The target is a winged helix-turn-helix domain-containing protein from Bacteroidales: MDKEQIGELAGIIWRTLNEKGKLSFEALLHETMLDSESVSTAIGWLAREDKIRFDEQNGITAFYVYHERYY

The starting binder is a nanobody: QVQLVESGGGLVQAGGSLRLSCAASGITFRNSVAGWYRQAPGKERELVAGIIVALGRTYYADSVKGRFTISRDNAKNTVYLQMNSLKPEDTAVYYCAAKDIDPGTGPYWGQGTQVTVSS

Predicted complex (target, then binder):
Amino acid sequence: MDKEQIGELAGIIWRTLNEKGKLSFEALLHETMLDSESVSTAIGWLAREDKIRFDEQNGITAFYVYHERYY
Amino acid sequence: QVQLVESGGGLVQAGGSLRLSCAASGITFRNSVAGWYRQAPGKERELVAGIIVALGRTYYADSVKGRFTISRDNAKNTVYLQMNSLKPEDTAVYYCAAKDIDPGTGPYWGQGTQVTVSS
Repeated sequence: MDKEQIGELAGIIWRTLNEKGKLSFEALLHETMLDSESVSTAIGWLAREDKIRFDEQNGITAFYVYHERYY
Repeated sequence: QVQLVESGGGLVQAGGSLRLSCAASGITFRNSVAGWYRQAPGKERELVAGIIVALGRTYYADSVKGRFTISRDNAKNTVYLQMNSLKPEDTAVYYCAAKDIDPGTGPYWGQGTQVTVSS
């Protein structure tokens, strides 16, 4: 898996979260039909770029797209 | 209207091979994530193999790596699962699934094809 593929996977995950809202790791697997390695890699990339946030409820981590608020 | 039709299942002895096919209409595999899932009685459906056609990326469950190969024929709008060195543990209903790579409706599922591996 190279940087170009990682970028495309990150794009898929970001667009999925942007359209579907907050999703857990398992929900992302089901929603995208991707494997764990693909989803994990994309999440790591998006987290490093500060494009998503993590939320934990009832012991389950979920991810969502972070948007800066504008005045 | 999306339709996925699996074929190629059957009864085979351990160590044997089968090739599953999934023909699609209403969705184009070229623009899709497609995959094979399986479900044994009393178990949850699990991913067996997947392909992101536009990226040329394939992936497999650890239990089938080196034995199964997913492929596609874009001209026939068909994906395949070549299953070699079959084991009794591979016995399940195998389902084809697909969705467009962008968010939207889906995943879409076929009706399933039975694979039975005897000792």

The site is a helical surface beside a loop, where the target's hydrophobic Met33 and Leu34 precede acidic Asp35. The binder's Val33, Ile52, Tyr59, Ala97, Lys99 and Pro107 gather around this loop. CDR2 also reaches the target's Gln5, Glu8, Leu9 and Glu37, while CDR3 follows a helix from Ile12 to Lys20. Residues are numbered sequentially along each chain, without an antibody scheme.

All structures and effects on binding here are computed predictions, not measurements. Each mutant is compared with its parent, the best design so far.

The first mutant combines L55F, A98Y and P107V, and ranks about level with the parent. In CDR2, Phe55 covers the target's Glu8 and Leu9 as leucine does, and touches Gln5 without the former backbone hydrogen bond. In CDR3, position 98 still only grazes target Met33, and Val107 replaces proline against it. Similar coverage may explain the tie, and the edits are dropped.

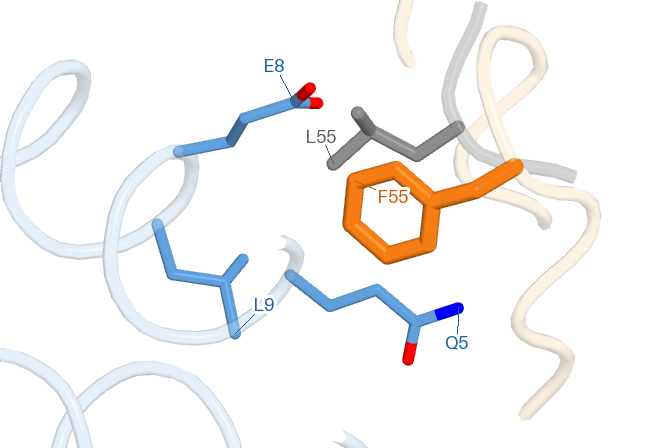
L55F is shown with the old side chain in gray, the new in orange, and target Gln5, Glu8 and Leu9 in blue. The close-ups each come from a single predicted structure, whose polar contacts are dashed; the text follows the consensus of the predictions, so the two can differ.

Together, Y59N, A97F and G104M score below the parent. Tyr59 in CDR2 hydrogen-bonds to the backbone of target Met33 and lies against Leu34 and Asp35, whereas asparagine keeps only Asp35. In CDR3, Phe97 still meets Met33, but Met104 loses glycine's backbone hydrogen bond to target Lys20. Any of the three edits could be responsible.

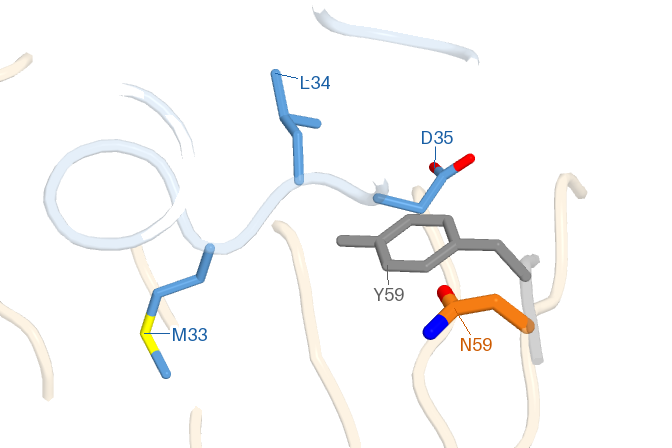
Y59N is shown with target Met33, Leu34 and Asp35.

V33L is predicted to weaken binding greatly. The binder's Val33, in CDR1, rests against the target's Met33 and Leu34, and with leucine the complex can no longer be modelled reliably. The short, β-branched valine may fit a space that a longer side chain cannot.

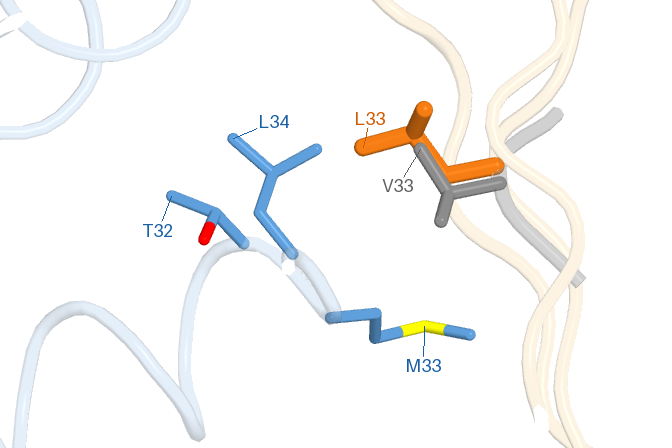
The binder's V33L appears beside target Thr32, Met33 and Leu34.

Y59L ranks far lower than the parent. Its placement on the target is too uncertain for new contacts to be read. Leucine is hydrophobic, but lacks both the flat ring and the hydroxyl that tyrosine offers the target loop, so hydrophobicity alone seems insufficient here.

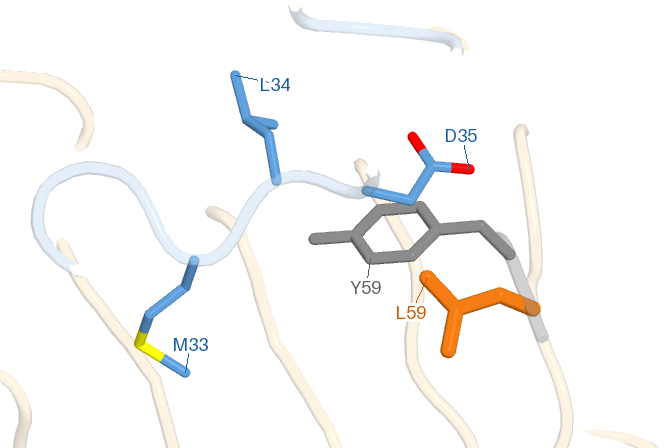
Y59L is drawn with target Met33, Leu34 and Asp35.

The combination of I52V, I101T and G104V is predicted to strengthen binding. In CDR2, Val52 only brushes target Leu34, which isoleucine contacts fully. In CDR3, Thr101 stays against target Ile12 and adds a backbone hydrogen bond to Arg15. Val104 gives up the bond to Lys20 and leans on Arg15, as does the binder's Asp102, which loses its salt bridge there. Framework Tyr37 also reaches target Met33. A closer fit around Arg15 is a plausible cause, though no edit is isolated. This mutant becomes the parent.

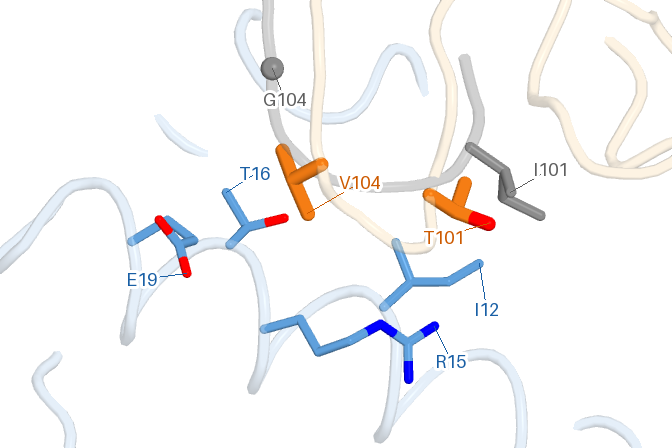
G104V and I101T are shown with target Ile12, Arg15, Thr16 and Glu19.

R57V is inferior by the score. Arg57 in CDR2 forms salt bridges with the target's Asp35 and Glu37, hydrogen-bonds to Ser38 and touches Leu9. Valine meets only Gln5. This acidic patch probably needs a long, positively charged partner.

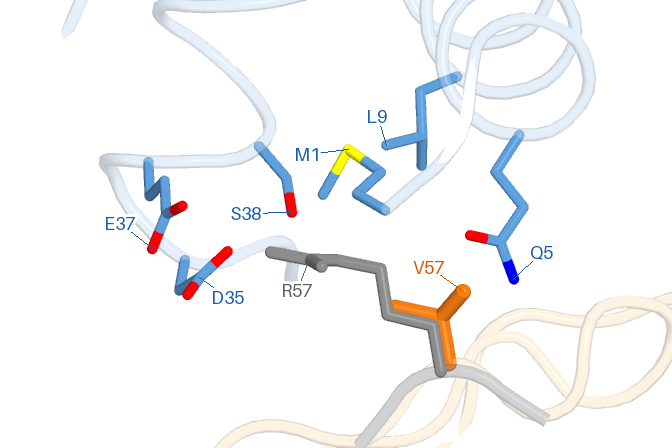
R57V appears with target Met1, Gln5, Leu9, Asp35, Glu37 and Ser38.

With A97I, the design scores below the parent. Both side chains contact target Met33, but the binder's Tyr37 and Lys99 now lose that methionine. Lys99 also leaves Thr32, while gaining a salt bridge to Glu31. The extra bulk seems to displace its neighbours from the target.

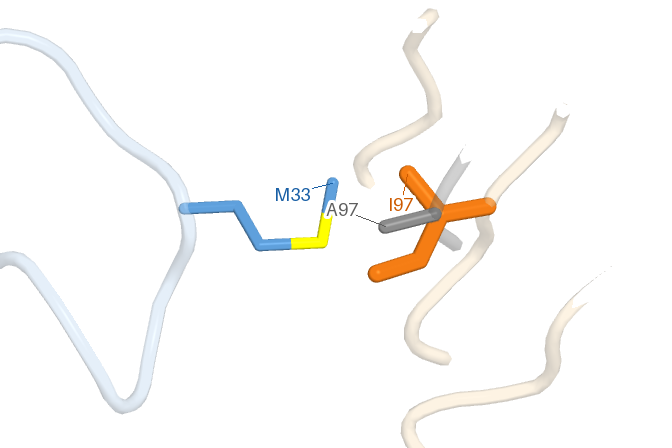
A97I is shown beside target Met33.

L55V ranks higher. Leucine lies across the target's Gln5, Glu8 and Leu9, whereas valine covers Glu4, Gln5 and Glu8. The binder's Arg57 gains contact with Gln5, and its Tyr59 with Met33, suggesting that the shorter side chain lets CDR2 settle more closely. The edit is carried forward.

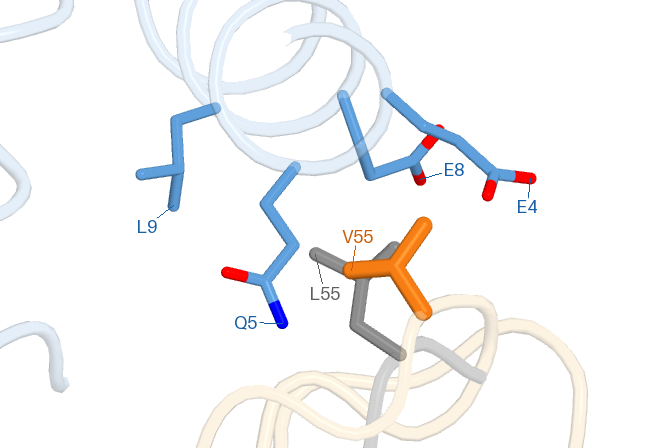
L55V is drawn with target Glu4, Gln5, Glu8 and Leu9.

D100A leaves the ranking essentially unchanged. Neither residue at this CDR3 position touches the target consistently, which may be why removing the charge matters little. The neighbouring Lys99 trades contact with target Met33 for a salt bridge to Glu31. The parent stays.

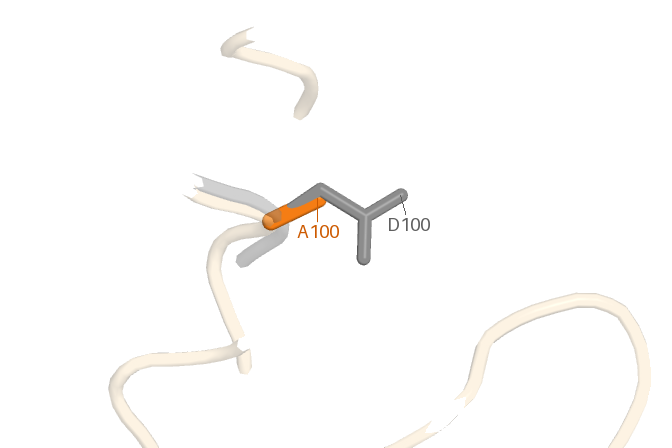
D100A is shown with no target residue near enough to draw.

D102S scores about the same as the parent. Serine rests against target Arg15 just as aspartate does. Since Asp102 no longer forms a salt bridge in this parent, its charge appears dispensable. The edit is not kept.

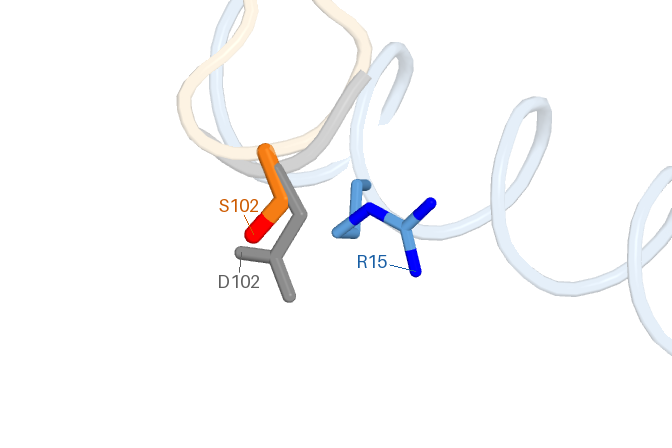
D102S appears beside target Arg15.

A54R is predicted to boost binding. Alanine at this CDR2 position scarcely reaches target Glu8, while arginine lies along it and forms a salt bridge. The likely gain is a complementary charge on a side chain long enough to span the gap, with other contacts undisturbed. Arg54 joins the parent.

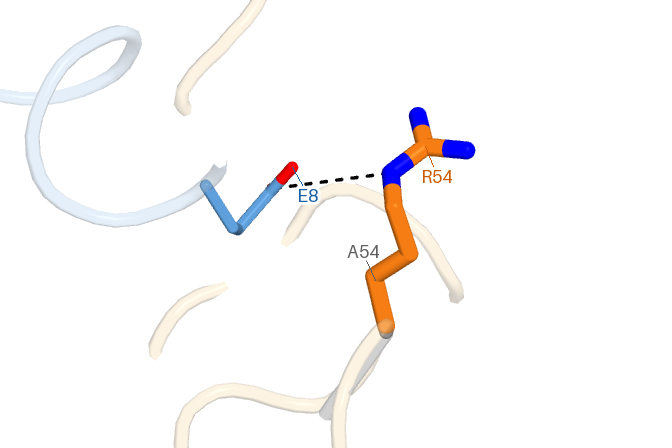
A54R is shown with target Glu8.

Y59W ranks alongside the parent and is not adopted. Tryptophan loses the hydrogen bond to the backbone of target Met33 but still covers Leu34 and Asp35. Set against Y59L, this suggests that the aromatic ring matters more than the hydroxyl, although new hydrogen bonds from the binder's Val55 to Gln5 and Thr101 to Arg15 may compensate.

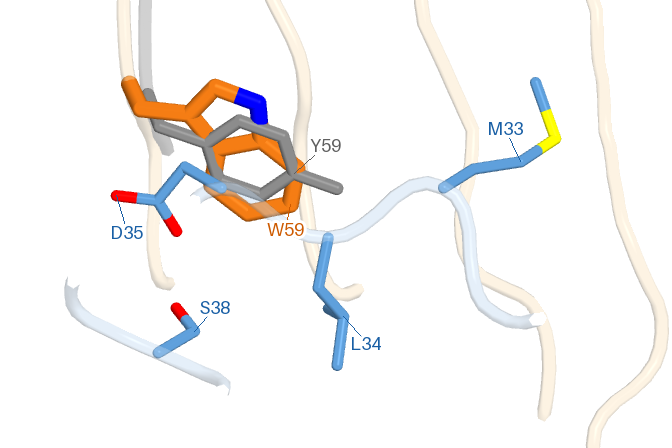
Y59W is drawn with target Met33, Leu34, Asp35 and Ser38.

A mutant carrying A34I, V55W and V104P scores far below the parent. Position 34 in CDR1 remains at the fringe of target Met33. Trp55 exchanges target Glu4 for Leu9, and Pro104 extends from Arg15 to Thr16 and Glu19. Meanwhile the binder's Arg54 no longer lies along Glu8, and its Arg57 leaves Met1 and Gln5. Tryptophan may crowd these arginines, but the other edits could also contribute.

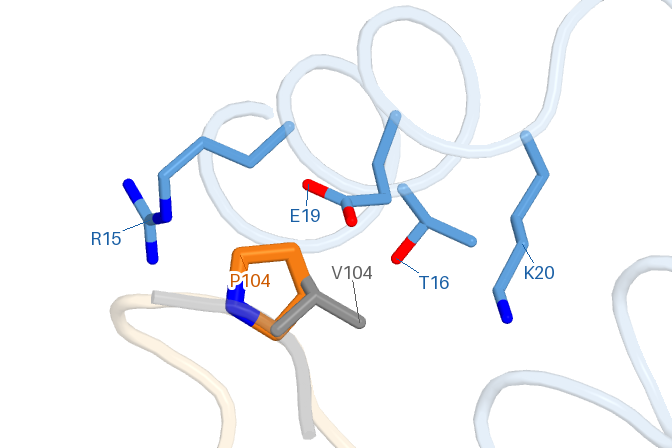
V104P appears with target Arg15, Thr16, Glu19 and Lys20.

V52Y, Y59I and V104R are jointly predicted to diminish binding sharply. Tyr52 gains firm contact with target Leu34 and hydrogen bonds to Asp35, and Arg104 meets Glu19 instead of Arg15. Ile59 keeps Asp35 but loses Leu34 and the bond to the Met33 backbone. The result fits a need for an aromatic residue at 59 without proving it, and shows that new hydrogen bonds need not improve a design.

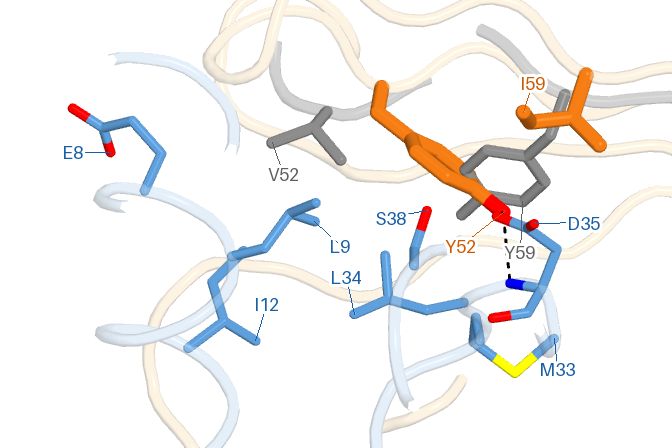
V52Y and Y59I are shown with target Glu8, Leu9, Ile12, Met33, Leu34, Asp35 and Ser38.

Combining V52I, A97K and V104Y gives a design that ranks much lower. Ile52 sits more firmly against the target's Leu9 and Leu34, and Tyr104 leaves Arg15 to hydrogen-bond with the backbone of Glu19. Lys97 brings bulk and charge to target Met33, which the binder's Tyr37 loses, while binder Val33 loses Leu34. The resemblance to A97I suggests crowding, though the edits cannot be separated.

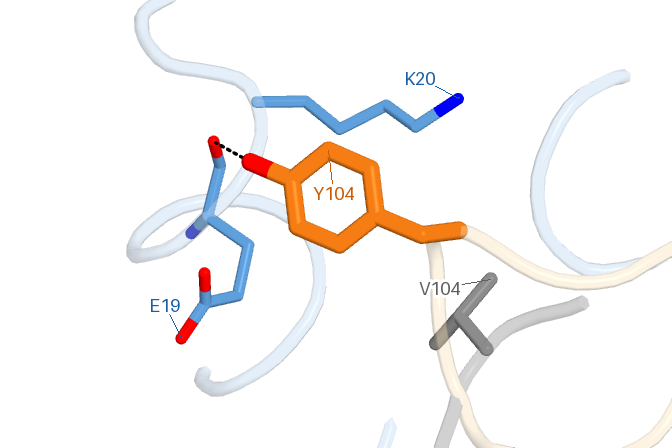
V104Y is drawn with target Glu19 and Lys20, with the old binder overlaid on the new pose.

The mutant with V55N, R57Q and T101E is far inferior by the score. Asn55 merely skims the target's Gln5 and Glu8. Neutral Gln57 keeps Gln5 and Leu9 but forfeits the salt bridges and the bond to Ser38. Glu101 loses hold of target Ile12 and Arg15, despite a charge that might seem to suit arginine. Losses in both CDR2 and CDR3 probably add up.

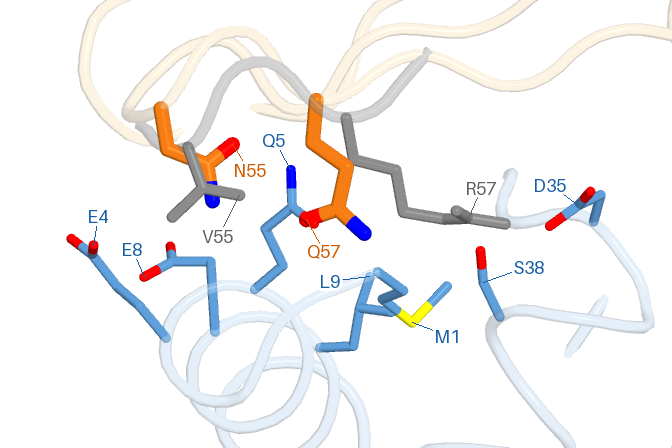
R57Q and V55N appear with target Met1, Glu4, Gln5, Glu8, Leu9, Asp35 and Ser38.

The best design carries I52V, A54R, L55V, I101T and G104V, ranks far above the start, and has a confidently predicted interface: QVQLVESGGGLVQAGGSLRLSCAASGITFRNSVAGWYRQAPGKERELVAGIVVRVGRTYYADSVKGRFTISRDNAKNTVYLQMNSLKPEDTAVYYCAAKDTDPVTGPYWGQGTQVTVSS

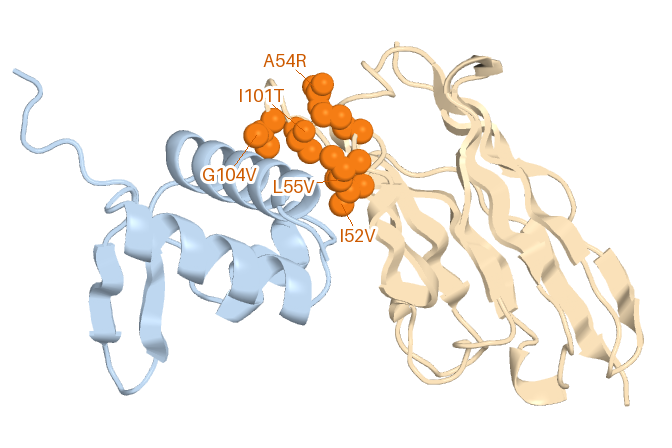
The final complex is shown with the target in pale blue, the binder in pale orange, and side chains changed from the start as orange spheres.

For this target, the predictions favor a close fit around its Met33 and Leu34. The binder supplies this with compact Val33 and Ala97, supported by Tyr37 and Lys99, and with tyrosine or tryptophan at 59. They also favor long, positive side chains facing the target's acids, Arg54 for Glu8 and Arg57 for Asp35 and Glu37, with a small valine between them at 55. Thr101 and Val104 engage target Arg15, although their benefit is seen only together with Val52. The binder's negative charges at 100 and 102 each appear optional.

The changes to avoid are larger side chains at binder positions 33 and 97, a nonaromatic residue at 59, and loss of the charge at 57. Large residues at 52, 55 and 104 bring no predicted gain in the combinations tried, even where they add contacts.